Biochemist: This site on the DUF3768 domain-containing protein of Cereibacter sphaeroides sets a greasy helix beside a loop with aromatic rings and polar backbone. How does a minibinder cover both?

The target is: MCDLMENPEAAEGDTALPALIAAQNDRFRATWGADFTVPGRIVLTPGVVALGYDVLVQIMVAIQSFADFTEANDPSGQHDFGAFFVIYGGEKVKLYWKIDLYDPAYAFATDDAADVTKTRRLLTVLLPSEY

The starting binder, 78 residues long, is: SYEDFSVEEIARVLVELAKGIDAVAFLGLYYSIREGYEPEEAYREGVKQGLIRMTEEEFERFKRMFREAVEAVEKAAQ

Predicted complex (target, then binder):
């Protein structure tokens, strides 16, 4: 008896937290960090910098508009990784973006991912070879 | 006004004017202004949270380049 009624919220509550984190990650990514109520940083790896700044606008547009989340590519439901393409020298080049969640000093993982006062997003744009 | 033009139109001119100097920070600052922050507020808050790595001298240069970019896009639209 008690077990059947004990934790319906616990069995279902695990999806509410990922969805809140996903909404915050989406806001940070879609605004390119410009909404300071979801604070964070954006970095390009050396391999991405080497492509040159001519592709930077393509990168920003693709990341801000990214919506291709599936169970296969986003198993956590947190919207914290994506693959996309840019055109460089007439050729498609595959890139990744990812969001990692840190404490405000960017020193350790956050203690409370959904609390924006305790969390800083680090969005990294990288080549697949740099993953 | 810059709001009359697409983000991409102005961003491309900004990247050209920046000539590779910390273009990520310049575009980040531009997007904060499009979000509705005053330039000085966007600069100080962006530096505080680590979004924008820009000296005060670079920020003054950004303000001039942003005005130039808007003017260039406006002229091209005529």
């Amino acid at each position: 008896m008690c077990d059947l009624m004990e934790n319906p919220e616990a069995a279902e509550g695990d999806t509410a937290l990922p969805a809140l984190i996903a909404a915050q990650n989406d806001r940070f990514r879609a605004t390119w960090g410009a909404d300071f109520t979801v604070p964070g940083r954006i970095v390009l790896t050396p391999g991405v910098v080497a492509l040159g700044y001519d592709v930077l606008v393509q990168i920003m547009v693709a990341i801000q508009s990214f919506a291709d989340f599936t169970e296969a590519n986003d198993p956590s439901g947190q919207h914290d990784f994506g693959a996309f393409f840019v055109i460089y020298g007439g050729e498609k080049v595959k890139l990744y973006w990812k969001i990692d969640l840190y404490d405000p000093a960017y020193a350790f993982a956050t203690d409370d991912a959904a609390d924006v006062t305790k969390t800083r997003r680090l969005l990294t744009v990288l080549l697949p070879s740099e993953y | 006004s810059y709001e009359d033009f697409s983000v991409e139109e102005i961003a491309r001119v900004l990247v050209e004017l920046a000539k590779g100097i910390d273009a990520v920070a310049f575009l980040g600052l531009y997007y904060s202004i499009r979000e509705g922050y005053e330039p000085e507020e966007a600069y100080r808050e962006g530096v505080k949270q680590g979004l924008i790595r820009m000296t005060e001298e670079e920020f003054e240069r950004f303000k001039r380049m942003f005005r130039e970019a808007v003017e260039a896009v406006e002229k091209a639209a005529q």

Structural biologist: Every structure and binding effect here is a prediction, not an experimental finding. Each variant is compared with its parent, the best design so far.

Biochemist: What do E8D, Y37L and A42P do?

Structural biologist: The variant ranks far lower, with no reliable placement on the target. In the parent, binder Glu8 touches target Val61, and binder Tyr37 hydrogen-bonds to the backbone of target Phe36. Leucine lacks that hydroxyl, and proline may disrupt the binder's third helix.

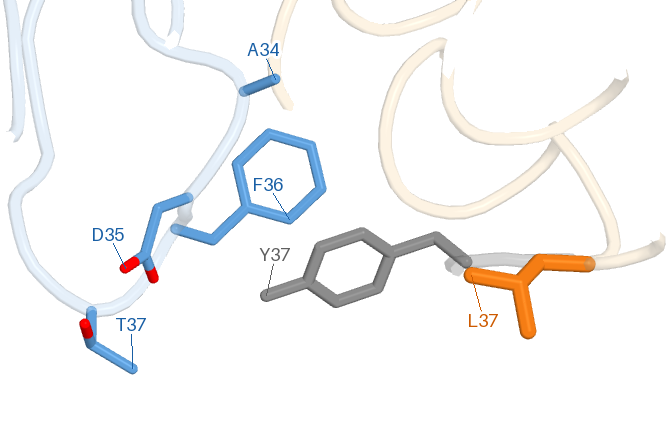
Y37L laid onto the parent's pose, with the old side chain gray, the new one orange and target residues, including Phe36, blue. These views use one predicted model apiece and draw its polar contacts as dashes; a bond that most other predictions lack is treated as absent in the text.

Biochemist: And R12N, E35D and A77E?

Structural biologist: They are predicted to be very harmful, leaving the pose uncertain. Binder Glu35 forms a salt bridge with target Arg27, which the shorter aspartate may not reach, though changing binder Arg12, against target Val57, could also matter.

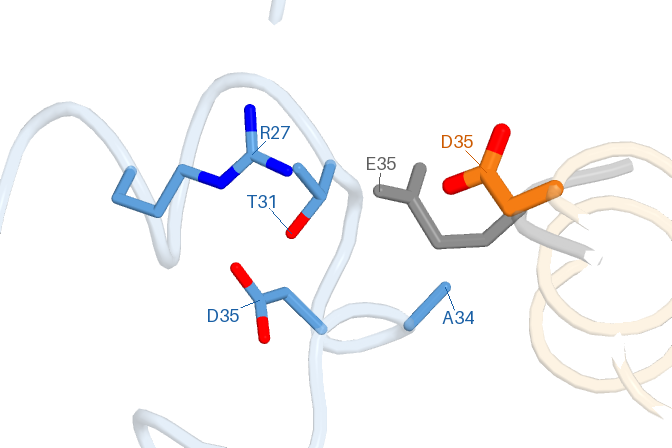
E35D with target Arg27 and Asp35.

Biochemist: What about A23L, Y31N and I33V?

Structural biologist: This ranks lower. Binder Leu23 reaches target Leu56, but binder Val24 loses it. The small Asn31 keeps tyrosine's hydrogen bond to target Gln64 while giving up target Met60. Binder position 33 makes no lasting contact either way.

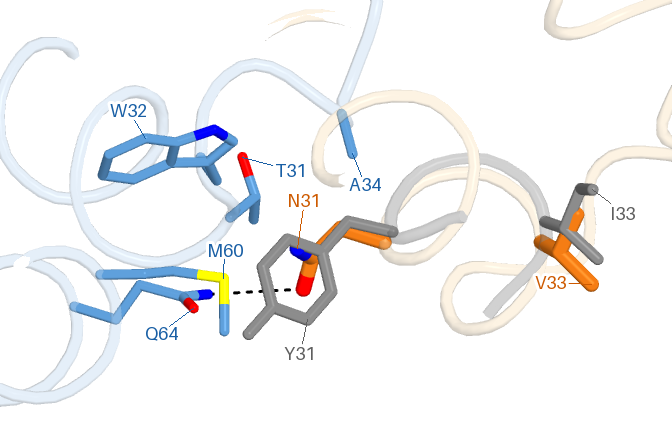
Y31N and I33V with target Trp32, Met60 and Gln64.

Biochemist: How do L17K, V24E and L51Q fare?

Structural biologist: Together they are predicted to be harmless, ranking about level. Binder Gln51 trades leucine's packing for hydrogen bonds to the backbone of target Gly33 and Gly40, while binder Glu24 loses target Leu56. Gain and loss may cancel; binder position 17 lies off the interface.

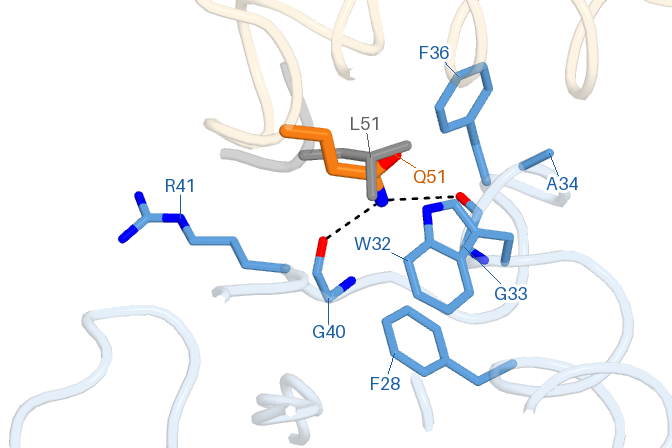
L51Q with target Gly33, Phe36 and Gly40.

Biochemist: What happens with V24L, Y31N and L51Q?

Structural biologist: That variant ranks far higher and becomes the parent. Binder Leu24 keeps target Leu44 and exchanges target Leu56 for Trp32, while binder Asn31 again holds target Gln64 without Met60. Binder Gln51 bonds to both glycine backbones and rests against target Phe36. Its amide may pay off when position 24 stays hydrophobic, but no edit is isolated.

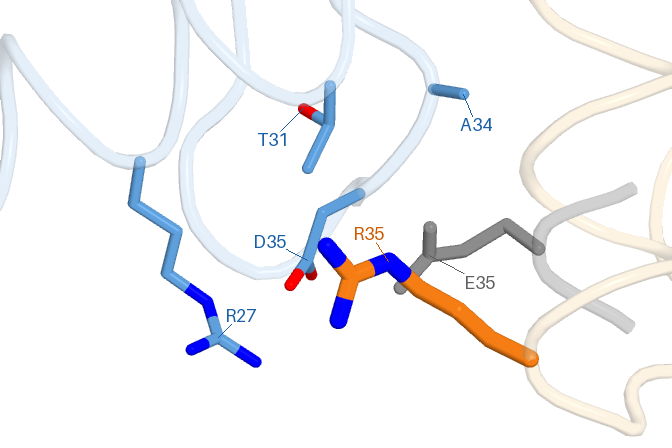
E35R with target Arg27 and Asp35.

Biochemist: And R12Y, E35R and A42V, made on the starting design?

Structural biologist: That variant ranks far below the start and cannot be placed reliably, so it is not carried forward. Binder Arg35 would face target Arg27, plausibly turning a salt bridge into repulsion, though the other edits may contribute. The parent from here carries V24L, Y31N and L51Q.

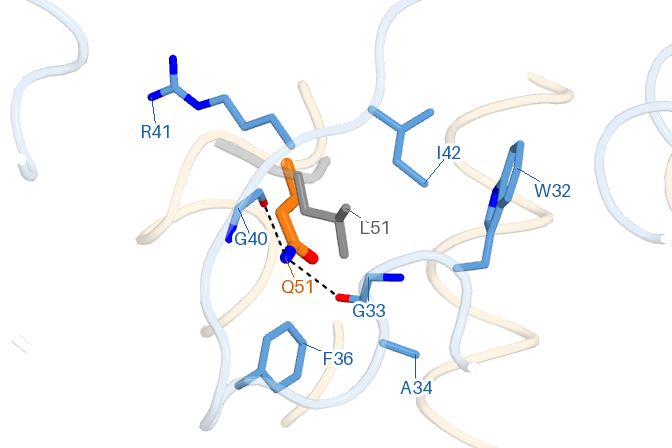
L51Q with target Gly33, Phe36, Gly40 and Ile42.

Biochemist: What follows from E8R, Y37N and Q51R?

Structural biologist: It is predicted to bind much more weakly. The binder shifts, and none of the new side chains holds a steady contact, where their predecessors engage target Val61, Phe36 and the glycine backbones.

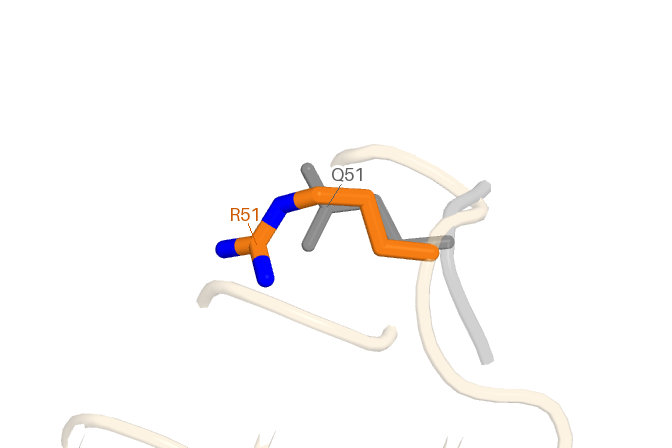
Q51R with the parent laid onto the new pose, and no target residue near enough to draw.

Biochemist: And R12E, L24V and Q51L?

Structural biologist: The variant ranks far lower. Binder Glu12 still meets target Val57, but binder Val24 loses target Trp32, and Leu51 replaces the glutamine's backbone hydrogen bonds with packing. The two reversions seem the likelier cause.

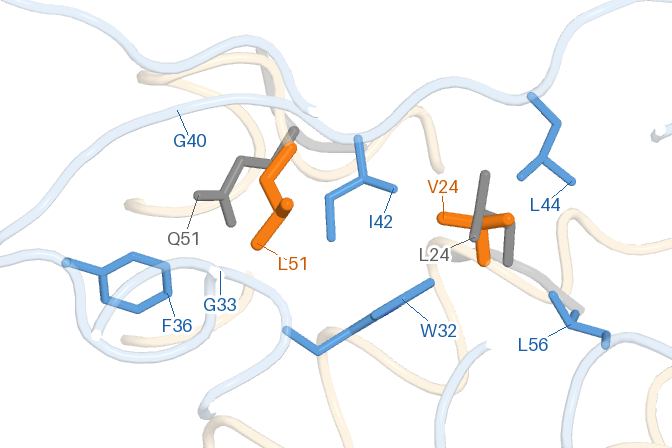
Q51L and L24V with target Trp32, Gly33, Ile42 and Leu44.

Biochemist: What do V7L, R12E and N31R give?

Structural biologist: They are predicted to be helpful, and all pass into the new parent. Binder Leu7 settles against target Met60, which valine only grazes, and binder Glu12 keeps target Val57. The long Arg31 retains target Trp32 and Gln64, lies along Thr31 and Ala34, and donates a hydrogen bond to the target's Ala30 backbone. This wider coverage may outweigh binder Gln51 losing its bond to target Gly40.

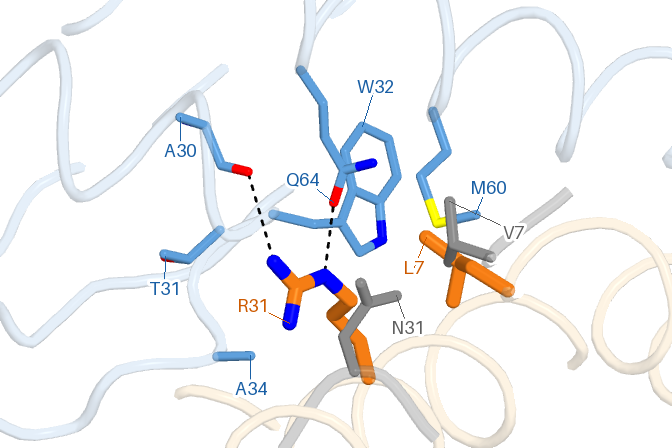
N31R and V7L with target Ala30, Trp32, Met60 and Gln64.

Biochemist: How about L7I, A23H and R53E?

Structural biologist: This ranks lower, although binder Glu53 gains a salt bridge to target Arg41 and binder His23 adds target Leu56. Binder Ile7 only brushes target Met60, which may contribute, but the contacts don't fully explain the drop.

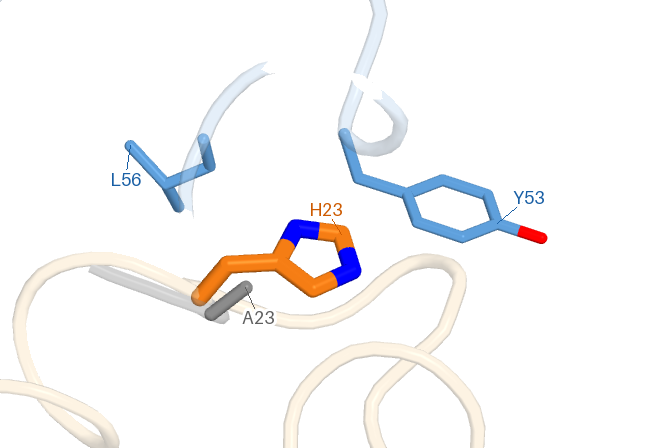
A23H with target Tyr53 and Leu56.

Biochemist: And E8S, Q49M and Q51R?

Structural biologist: They are predicted to be very harmful, and no dependable pose emerges. In the parent, binder Gln49 and Gln51 bond to the backbone of target Phe36 and Gly33. Methionine lacks the amide, and arginine may be too long here.

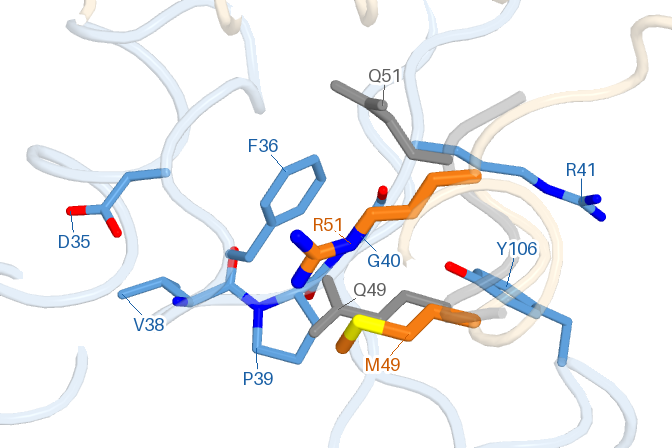
Q51R and Q49M laid onto the parent's pose, with target Phe36, Pro39 and Tyr106.

Biochemist: What comes of E35Y, Y37F and E45L?

Structural biologist: The variant is predicted to bind more weakly. Binder Tyr35 swaps the salt bridge with target Arg27 for a hydrogen bond to target Asp35. Binder Phe37 and Leu45 still touch target Phe36, but the tyrosine's bond to its backbone is gone. Packing apparently does not make up for those polar contacts.

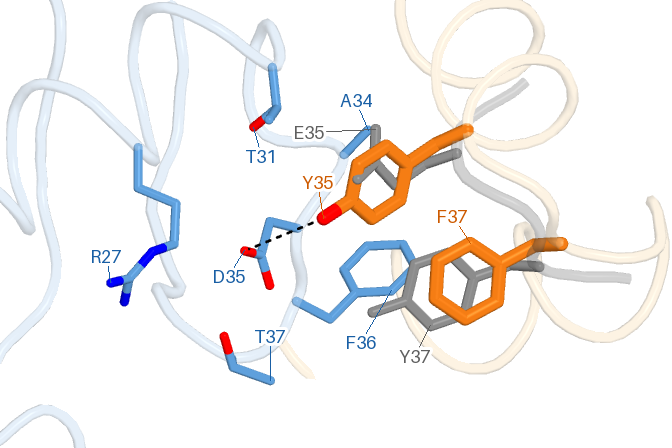
E35Y and Y37F with target Arg27, Asp35 and Phe36.

Biochemist: What about E8D, L27G and Q51M?

Structural biologist: It ranks far lower, with its placement unresolved. Glycine removes the side chain covering target Leu56 and Met60 and may loosen the binder's second helix. Methionine cannot donate glutamine's hydrogen bond to target Gly33.

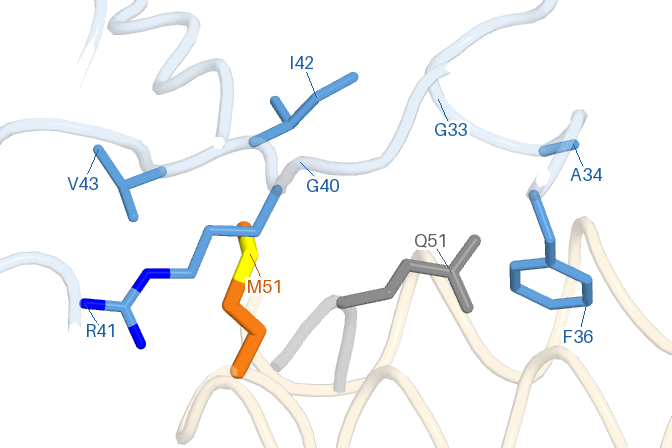
Q51M laid onto the parent's pose, with target Gly33 and Phe36.

Biochemist: And E35Y, A42G and G50R?

Structural biologist: These are predicted to be very harmful, with no trustworthy pose. The charge pairing with target Arg27 goes, and glycine may destabilize the binder's third helix. Binder Gly50 sits near target Gly40, Arg41 and Tyr106, where arginine might be crowded or repelled.

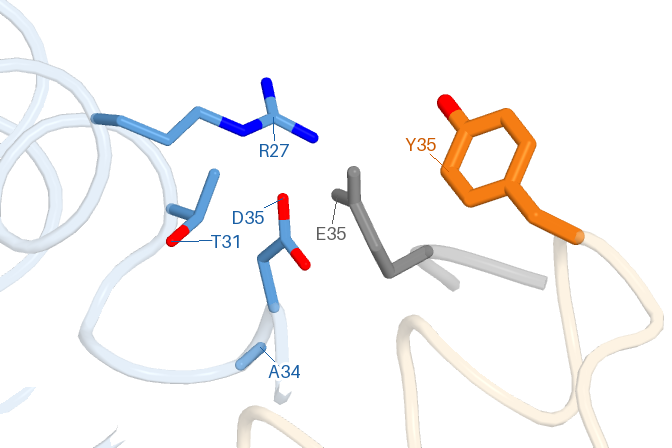
E35Y laid onto the parent's pose, with target Arg27 and Asp35.

Biochemist: How do E8Y, Y37F and Q51N compare?

Structural biologist: They rank far lower. Binder Tyr8 adds target Val57, but binder Phe37 loses the bond to target Phe36. The shorter Asn51 bonds to the backbone of target Ile42 instead of Gly33, suggesting that the amide's reach matters.

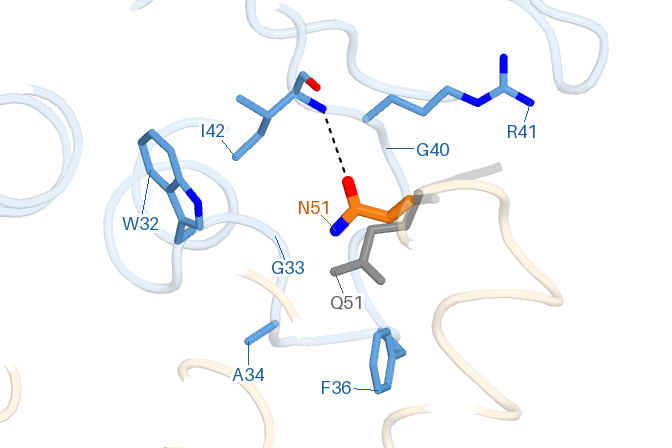
Q51N with target Gly33, Gly40 and Ile42.

Biochemist: What do E12R, R31Y and Q51L do?

Structural biologist: Much weaker binding is predicted. Binder Arg12 keeps target Val57, but binder Tyr31 and Leu51 forfeit the bonds to the backbone of target Ala30 and Gly33. The tyrosine reaches target Met60 while binder Leu7 loses it, so that gain may add little.

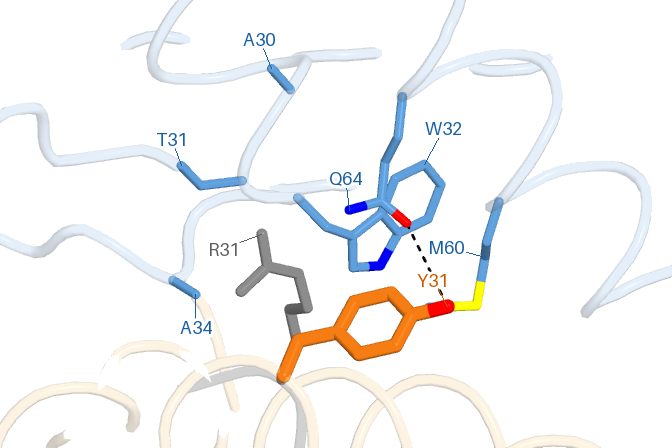
R31Y with target Ala30, Trp32, Met60 and Gln64.

Biochemist: And E12F, L27Y and E45I?

Structural biologist: This variant ranks far lower. Binder Tyr27 leaves target Leu56 for Trp32 and Gln64, perhaps crowding binder Arg31, which loses target Trp32 and Ala34. Binder Phe12 hardly reaches target Val57, while binder Ile45 keeps target Phe36.

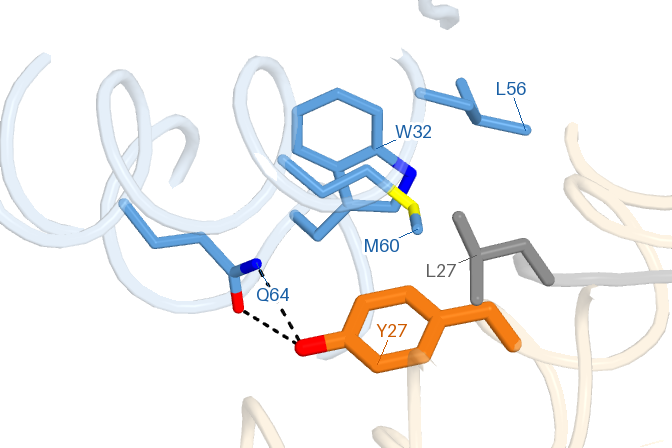
L27Y with target Trp32, Leu56, Met60 and Gln64.

Biochemist: Which design stands highest overall?

Structural biologist: The one carrying V7L, R12E, V24L, Y31R and L51Q relative to the start. It ranks far higher than the starting binder, and its interface is confidently predicted.

Its sequence is: SYEDFSLEEIAEVLVELAKGIDALAFLGLYRSIREGYEPEEAYREGVKQGQIRMTEEEFERFKRMFREAVEAVEKAAQ

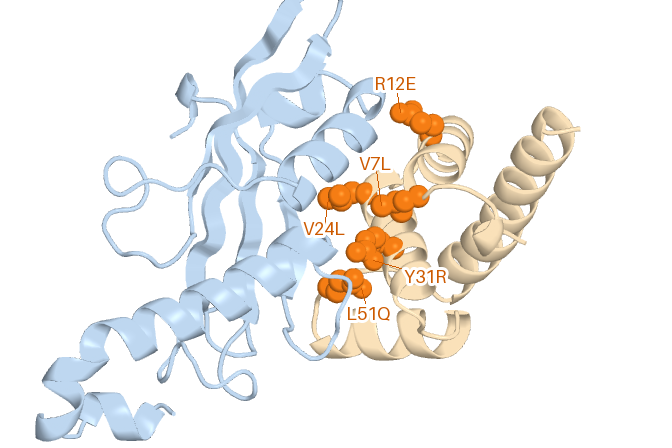
The final complex, with the target pale blue, the binder pale orange and side chains that differ from the start as orange spheres.

Biochemist: So what does this target want from a binder?

Structural biologist: Edits come in groups, so each preference is an inference. The predictions favor leucines at binder positions 7, 24 and 27, covering target Leu44, Leu56 and Met60. Along the target's loop and the helix end before it, they favor side chains that hydrogen-bond to backbone: binder Arg31, Tyr37, Gln49 and Gln51. They also favor binder Glu35 opposite target Arg27.

They disfavor replacing binder Gln51, since every variant that does so ranks far lower, even with asparagine. Variants that alter binder Glu8 or Ala42, or put glycine or tyrosine at position 27, also fall sharply, though companion edits may share the blame. Extra contacts alone are not enough: the favored designs cover the hydrophobic patch while keeping the loop's backbone hydrogen-bonded.